# Nanobody swaps against a bacterial molybdenum carrier

The surface that this nanobody covered on its target, a bacterial molybdenum carrier, consisted mostly of loops, together with part of a helix and a little of a strand. It mixed nonpolar side chains with acidic groups, a histidine and a lysine.

Target sequence: MMTKKKRSSSLTIISGGQTGVDRGALDAALELDFPCGGWCPSGRIDEDGIIPAHYPLKELPQGGYKARTIQNLNDADGTLVVYFGDLEGGTELTVFHCMKQQRPYRLINGWEIAPERAVELALDFVQRHRLQSLNVAGPRASRRPEAEAYAYTVVRGLLERLI

Starting nanobody sequence: QGQLVESGGGLVQPGGSLRLSCADAGDISNIVKMAWYRQAPGKERELVAVIFSDGLIKYADFVKGRFTISRDNAKSTLYLQMNSLKPEDTAMYYCARGYYNGDFYSDNQWGQGTRVTVSA

All structures and binding outcomes here were predicted by computer, not measured. Residues are numbered sequentially along each chain, not by an antibody scheme.

In the starting complex, the binder's CDR2 lay by target H54, while CDR3 reached the target loops around C36 and P56. Both chains had a lysine numbered 58: the binder's faced target D27 and E31, and the target's faced CDR3. Each mutant was made from the running best, initially the starting nanobody, and compared with it. All swaps were in the binder.

## D103→Y

There was reason to expect that D103→Y made binding much weaker. In CDR3, D103 had formed a salt bridge with target K58, whereas the mutant could not be placed reliably on the target. Tyrosine is bulky and uncharged, so loss of the charge pair was a plausible cause. The swap was dropped.

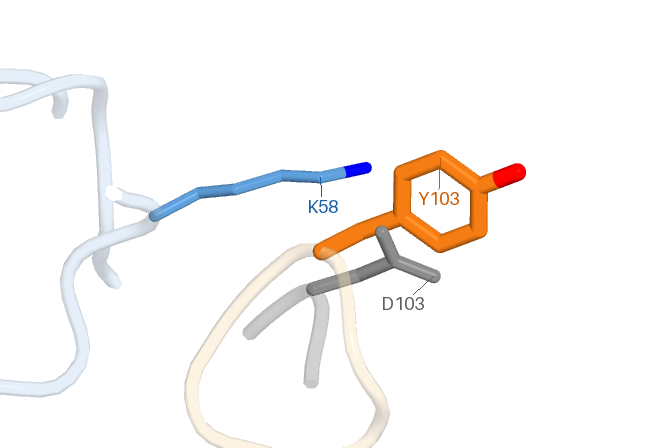
D103→Y beside target K58, with the old side chain in gray, the new one in orange and the target in blue. Throughout, dashed lines are the polar contacts of just the one model drawn; only those that persist from model to model count as bonds in the text.

## G102→S and D103→A

The binder with G102→S and D103→A was predicted to bind far less avidly than the running best. In CDR3, G102 had only grazed target K58, the salt-bridge partner of D103. No trustworthy arrangement emerged for the mutant. Alanine removed the charge, and serine may have restricted the loop, but their effects could not be separated. Neither was kept.

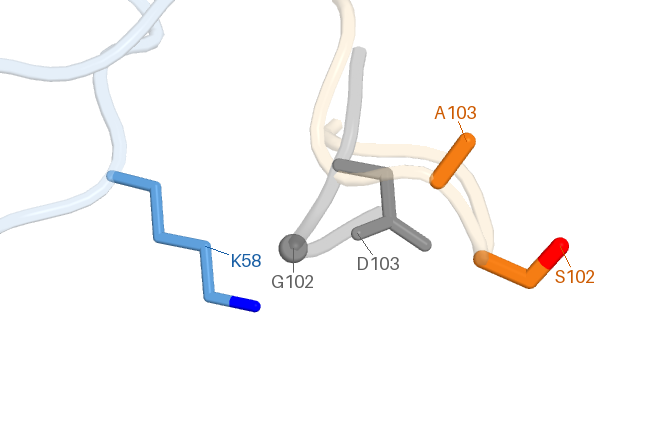
G102→S and D103→A, shown with target K58.

## D54→E and G102→D

The form carrying D54→E and G102→D gripped the modelled target much less tightly and was set aside. D54 in CDR2 had rested against target H54 and hydrogen-bonded to it; the mutant's contacts were uncertain. Glutamate keeps the charge but reaches farther, which may have spoiled that fit. Replacing the flexible CDR3 glycine near target K58 could also have contributed.

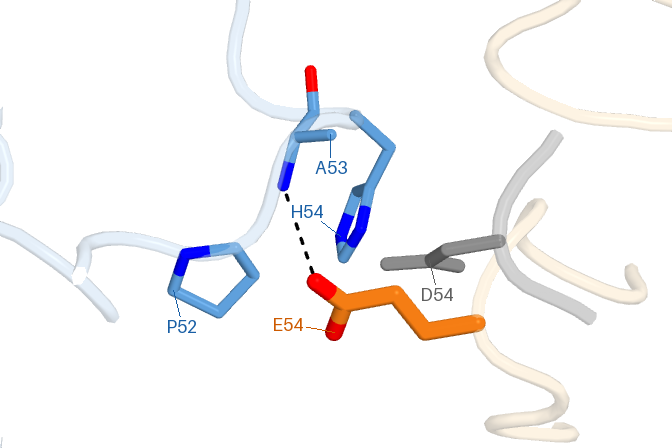
D54→E with target P52, A53 and H54.

## Y100→W

The predicted effect of Y100→W was unfavorable for binding. Y100 in CDR3 had lain against target P56 and L57 and hydrogen-bonded to the backbone of target L57 and K58. The larger indole may have fitted this loop poorly, though the mutant gave no dependable structure to show it. Tyrosine stayed.

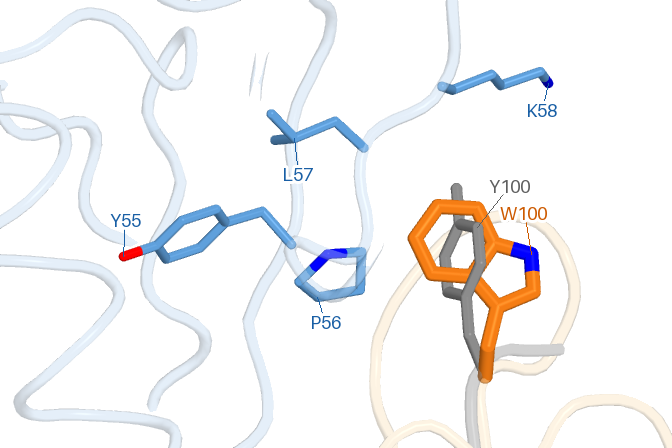
Y100→W with target Y55, P56, L57 and K58.

## S53→T and D54→A

S53→T with D54→A was expected to weaken binding greatly. Both CDR2 positions had faced target H54, S53 only brushing it and D54 supplying a hydrogen bond. The mutant's placement was unresolved. An alanine side chain cannot make that bond, which offered a likely explanation, although threonine's added methyl group could not be excluded. Both swaps were discarded.

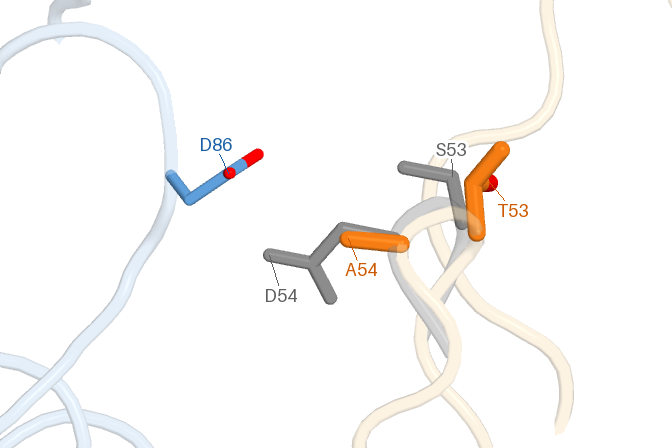
S53→T and D54→A with target D86, the old binder overlaid on the new pose.

## D107→L

The binder with D107→L was predicted to bind far more avidly than the running best. D107 in CDR3 had formed a salt bridge with target R7; leucine instead settled against target D33. Framework Y37 of the binder also gained a hydrogen bond to that aspartate. Removing a negative charge near target D33 probably relieved repulsion.

The gain came despite lost contacts between binder L47 and target E31, binder F52 and target L30, and binder K58 and target D27. This mutant became the running best.

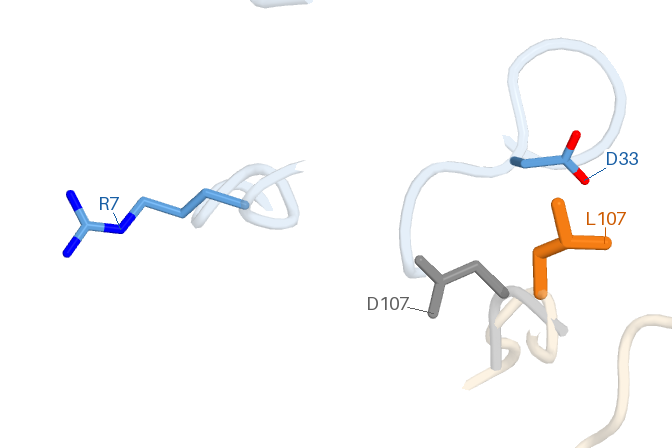
D107→L with target R7 and D33.

## Y105→N

The Y105→N form had a much looser predicted grip. Y105 in CDR3 had nestled among target L30, D33, C36 and P56, with a hydrogen bond to D33 and a backbone-to-backbone bond with C36. With asparagine, no convincing complex emerged. Its small polar side chain probably could not fill the space occupied by the ring, and Y105 was retained.

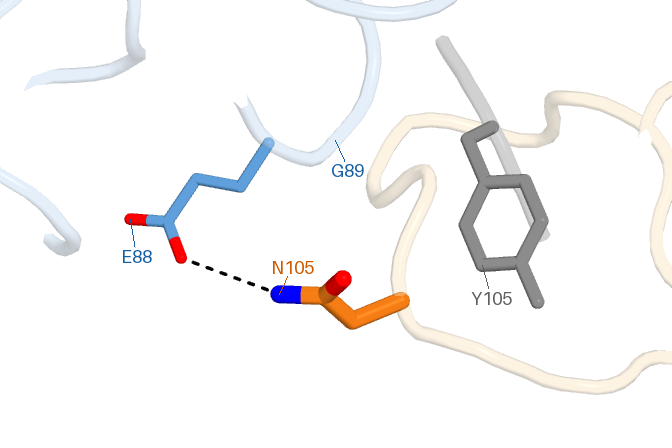
Y105→N with target E88 and G89, the old binder overlaid on the new pose.

## D54→A and D103→E

The computed effect of D54→A with D103→E was strongly unfavorable. In the running best, CDR2's D54 hydrogen-bonded to target H54 and to the backbone of target A53 and H54, while CDR3's D103 paired with target K58. The new contacts could not be established. Because alanine removed the hydrogen-bonding group, this result did not show whether glutamate alone would be tolerated at 103. Neither swap went forward.

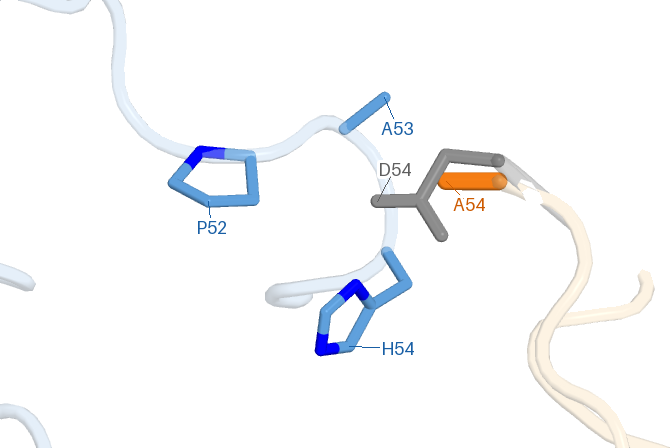
D54→A with target P52, A53 and H54.

## Y100→F and L107→R

There was reason to expect that Y100→F with L107→R, both in CDR3, made binding stronger. Lacking the hydroxyl, F100 kept its contact with target P56 but lost target L57 and the hydrogen bond to the target K58 backbone. R107 lay along target S9, D33 and P35, where leucine had reached only D33.

Elsewhere, binder Y105 gained contact with target F34, and binder N108 met target D33 through packing and a backbone hydrogen bond. Binder K33 and Y37 lost their bonds to that aspartate. A long, positive side chain plausibly suited this acidic spot, but neither swap could be credited alone. Both entered the running best.

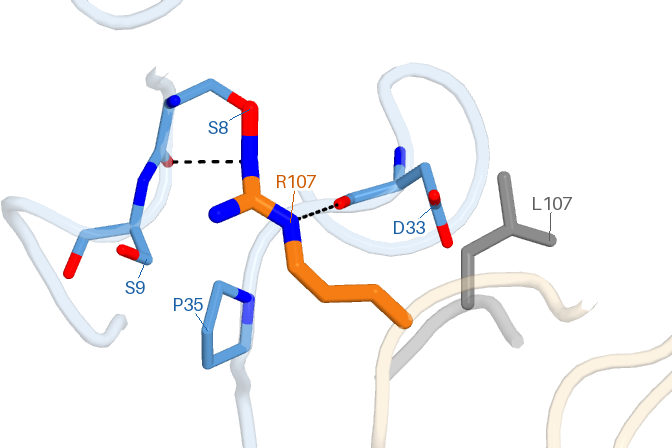
L107→R with target S8, S9, D33 and P35.

## Y105→W

The binder with Y105→W was expected to bind far less avidly than the running best. The CDR3 tyrosine had fitted against target L30, D33, F34, C36 and P56, whereas the mutant had no well-defined position. Tryptophan is larger and lacks the hydroxyl suited to bonding with target D33. Taken with the asparagine result, this suggested a site sensitive to both shape and hydrogen bonding. Tyrosine remained.

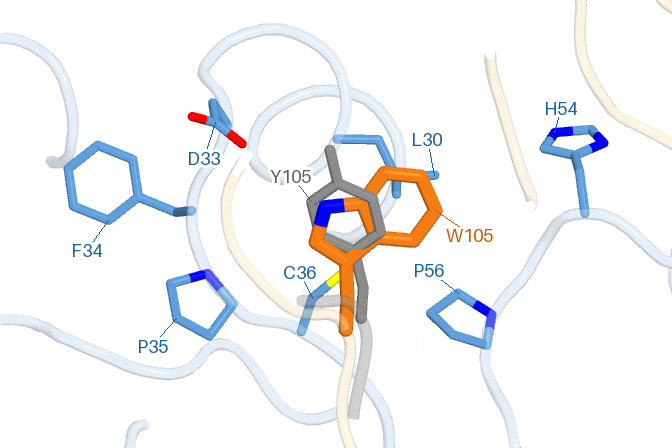
Y105→W with target L30, D33, F34, P35, C36, H54 and P56.

## V32→P and D103→L

The form with V32→P and D103→L was computed to grip much less tightly and was rejected. V32 in CDR1 had made only glancing contact with target L30, H54 and P56, while D103 had paired with target K58. The mutant's binding geometry was unclear. Leucine could not preserve the salt bridge, and proline may also have distorted CDR1.

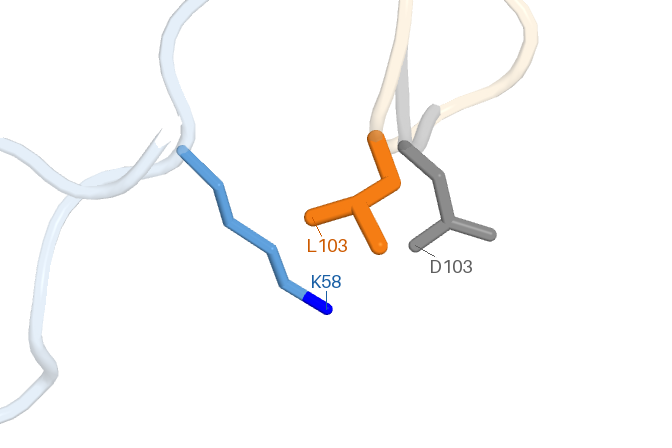
D103→L with target K58.

## F104→Y and R107→T

The predicted effect of F104→Y with R107→T was roughly neutral. In CDR3, F104 had covered target T12, I14, C36 and G37, but tyrosine merely skimmed P35 and C36. T107 kept contact with target D33 and P35 and exchanged S9 for F34. Binder K58 regained its salt bridge with target D27. Gains and losses may have cancelled, and the running best was unchanged.

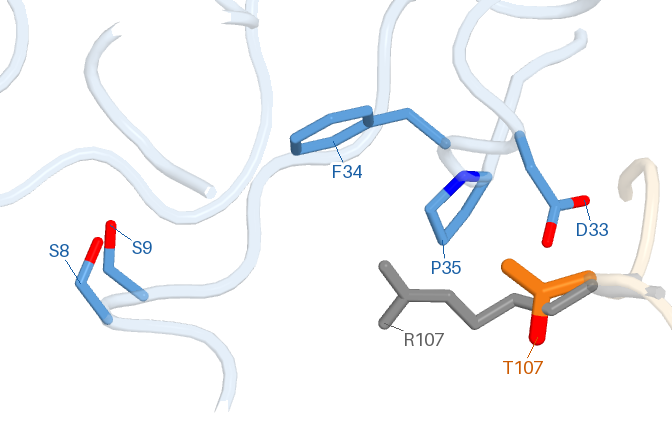
R107→T with target S8, S9, D33, F34 and P35.

## F104→L and N108→D

F104→L with N108→D was expected to strengthen binding. In CDR3, the smaller L104 retained target T12 and C36 but gave up I14 and G37. D108 made no lasting target contact, whereas N108 had engaged target D33.

Binder K33 regained its salt bridge with target D33, and binder Y37 its hydrogen bond to the same residue. Binder F100 reached target L57, while binder Y105 lost target F34. The swapped residues' own contacts did not explain the gain, which may have come from a resettling of the interface. Both swaps were carried into the running best.

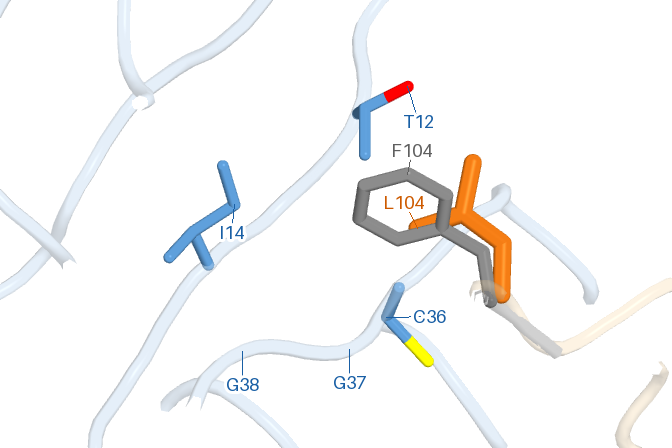
F104→L with target T12, I14, C36, G37 and G38.

## F52→Y and D54→R

The binder with F52→Y and D54→R was predicted to bind far less avidly than the running best. Both CDR2 residues had pressed against target H54, with D54 hydrogen-bonding to its side chain and backbone. No reliable new contacts could be assigned. Arginine's length and reversed charge seemed likelier causes than the added hydroxyl at 52, but neither swap was tested alone. Both were dropped.

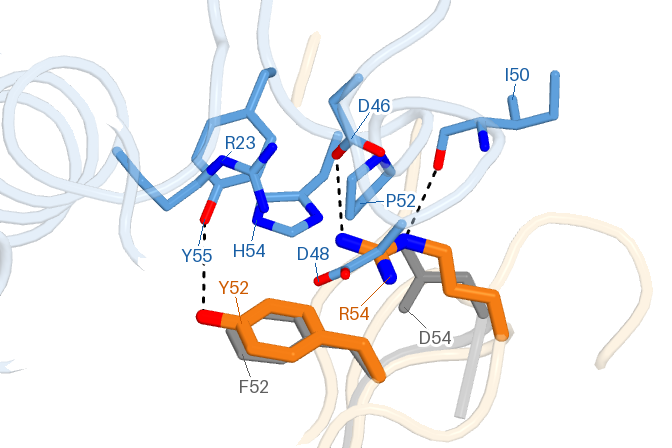
F52→Y and D54→R with target R23, D46, D48, I50, P52, H54 and Y55, the old binder overlaid on the new pose.

## G98→R and L104→Y

The form with G98→R and L104→Y had a much weaker modelled grip and was not kept. In CDR3, G98 had made no persistent target contact, while L104 had rested on target T12 and C36. Where the mutant would sit was uncertain. Tyrosine at 104 had appeared in a neutral pair earlier, so arginine may have disrupted the loop, although the differing backgrounds left this open.

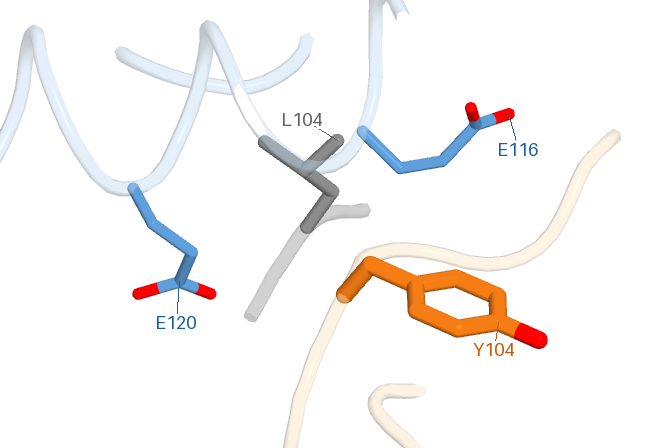
L104→Y with target E116 and E120, the old binder overlaid on the new pose.

## L56→F

The computed effect of L56→F was unfavorable for binding. L56 in CDR2 had scarcely reached target H54, whereas phenylalanine lay against it, and binder K58 gained packing with target E31. These added contacts did not explain the decline, a reminder that more contact need not mean a better design. Leucine stayed.

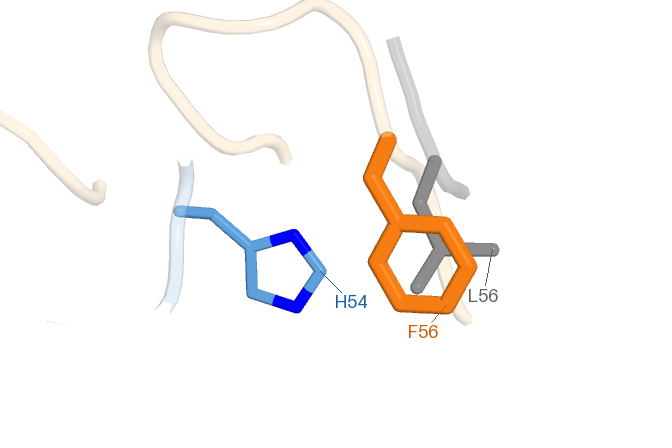
L56→F with target H54.

## V32→Q and S53→Y

There was reason to expect that V32→Q with S53→Y made binding much weaker. V32 in CDR1 and S53 in CDR2 had each lightly brushed target H54, and the mutant yielded no dependable complex. The larger side chains may have crowded the histidine or disturbed the binder's own loops. Neither was adopted.

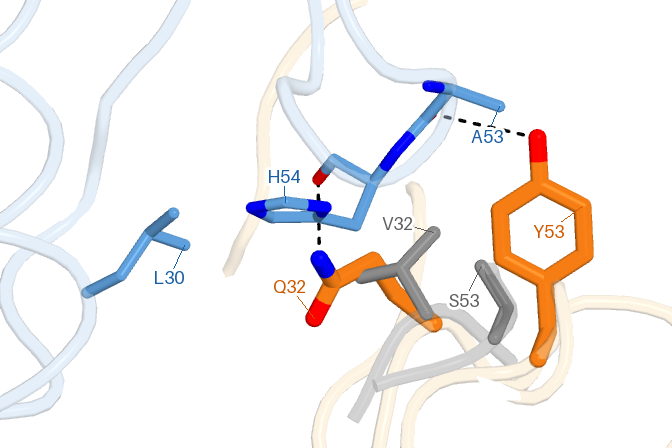
V32→Q and S53→Y with target L30, A53 and H54.

## The design with Y100→F, F104→L, D107→R and N108→D

The overall best design differed from the start by these four CDR3 swaps and was predicted to bind far more strongly.

Final nanobody sequence: QGQLVESGGGLVQPGGSLRLSCADAGDISNIVKMAWYRQAPGKERELVAVIFSDGLIKYADFVKGRFTISRDNAKSTLYLQMNSLKPEDTAMYYCARGYFNGDLYSRDQWGQGTRVTVSA

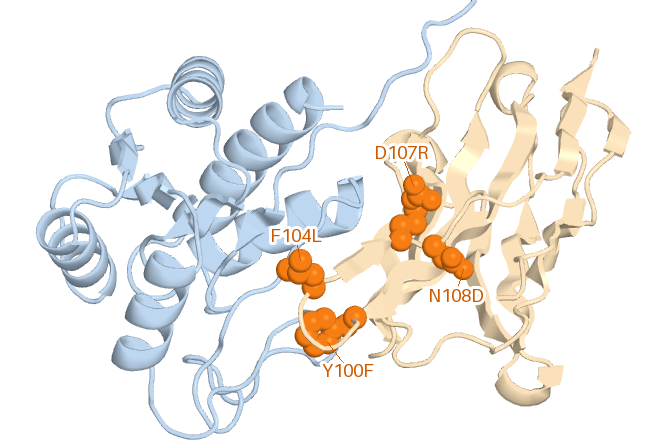
The whole final complex, with the target in pale blue, the binder in pale orange and the side chains that differ from the start as orange spheres.

## What this target wanted from a binder

The predictions favored a binder that surrounded target D33 with positive charges and hydrogen-bond donors. In the confidently modelled final interface, binder K33 and R107 formed salt bridges with it, and binder Y37 and Y105 supplied hydrogen bonds. Replacing aspartate with leucine at 107 was the only gain traced to a single swap, suggesting that an acid there was best avoided.

On the nonpolar surfaces, the predictions favored tyrosine at binder 105, over both asparagine and tryptophan, against target L30, C36 and P56. A single aromatic ring at binder 100 suited target P56 and L57, and a hydrophobic side chain at binder 104 suited target T12 and C36. F100, L104, R107 and D108 all arrived in paired swaps, so their individual worth remained uncertain.

The favored designs also kept aspartate at binder 54 for target H54, aspartate at binder 103 for target K58, and lysine at binder 58 for target E31. Every mutant that altered either aspartate fared far worse, although only D103→Y was tested alone. The predictions also discouraged phenylalanine at binder 56 and, more tentatively, swaps at binder V32, S53, G98 and G102, where little target contact did not guarantee room for a different side chain.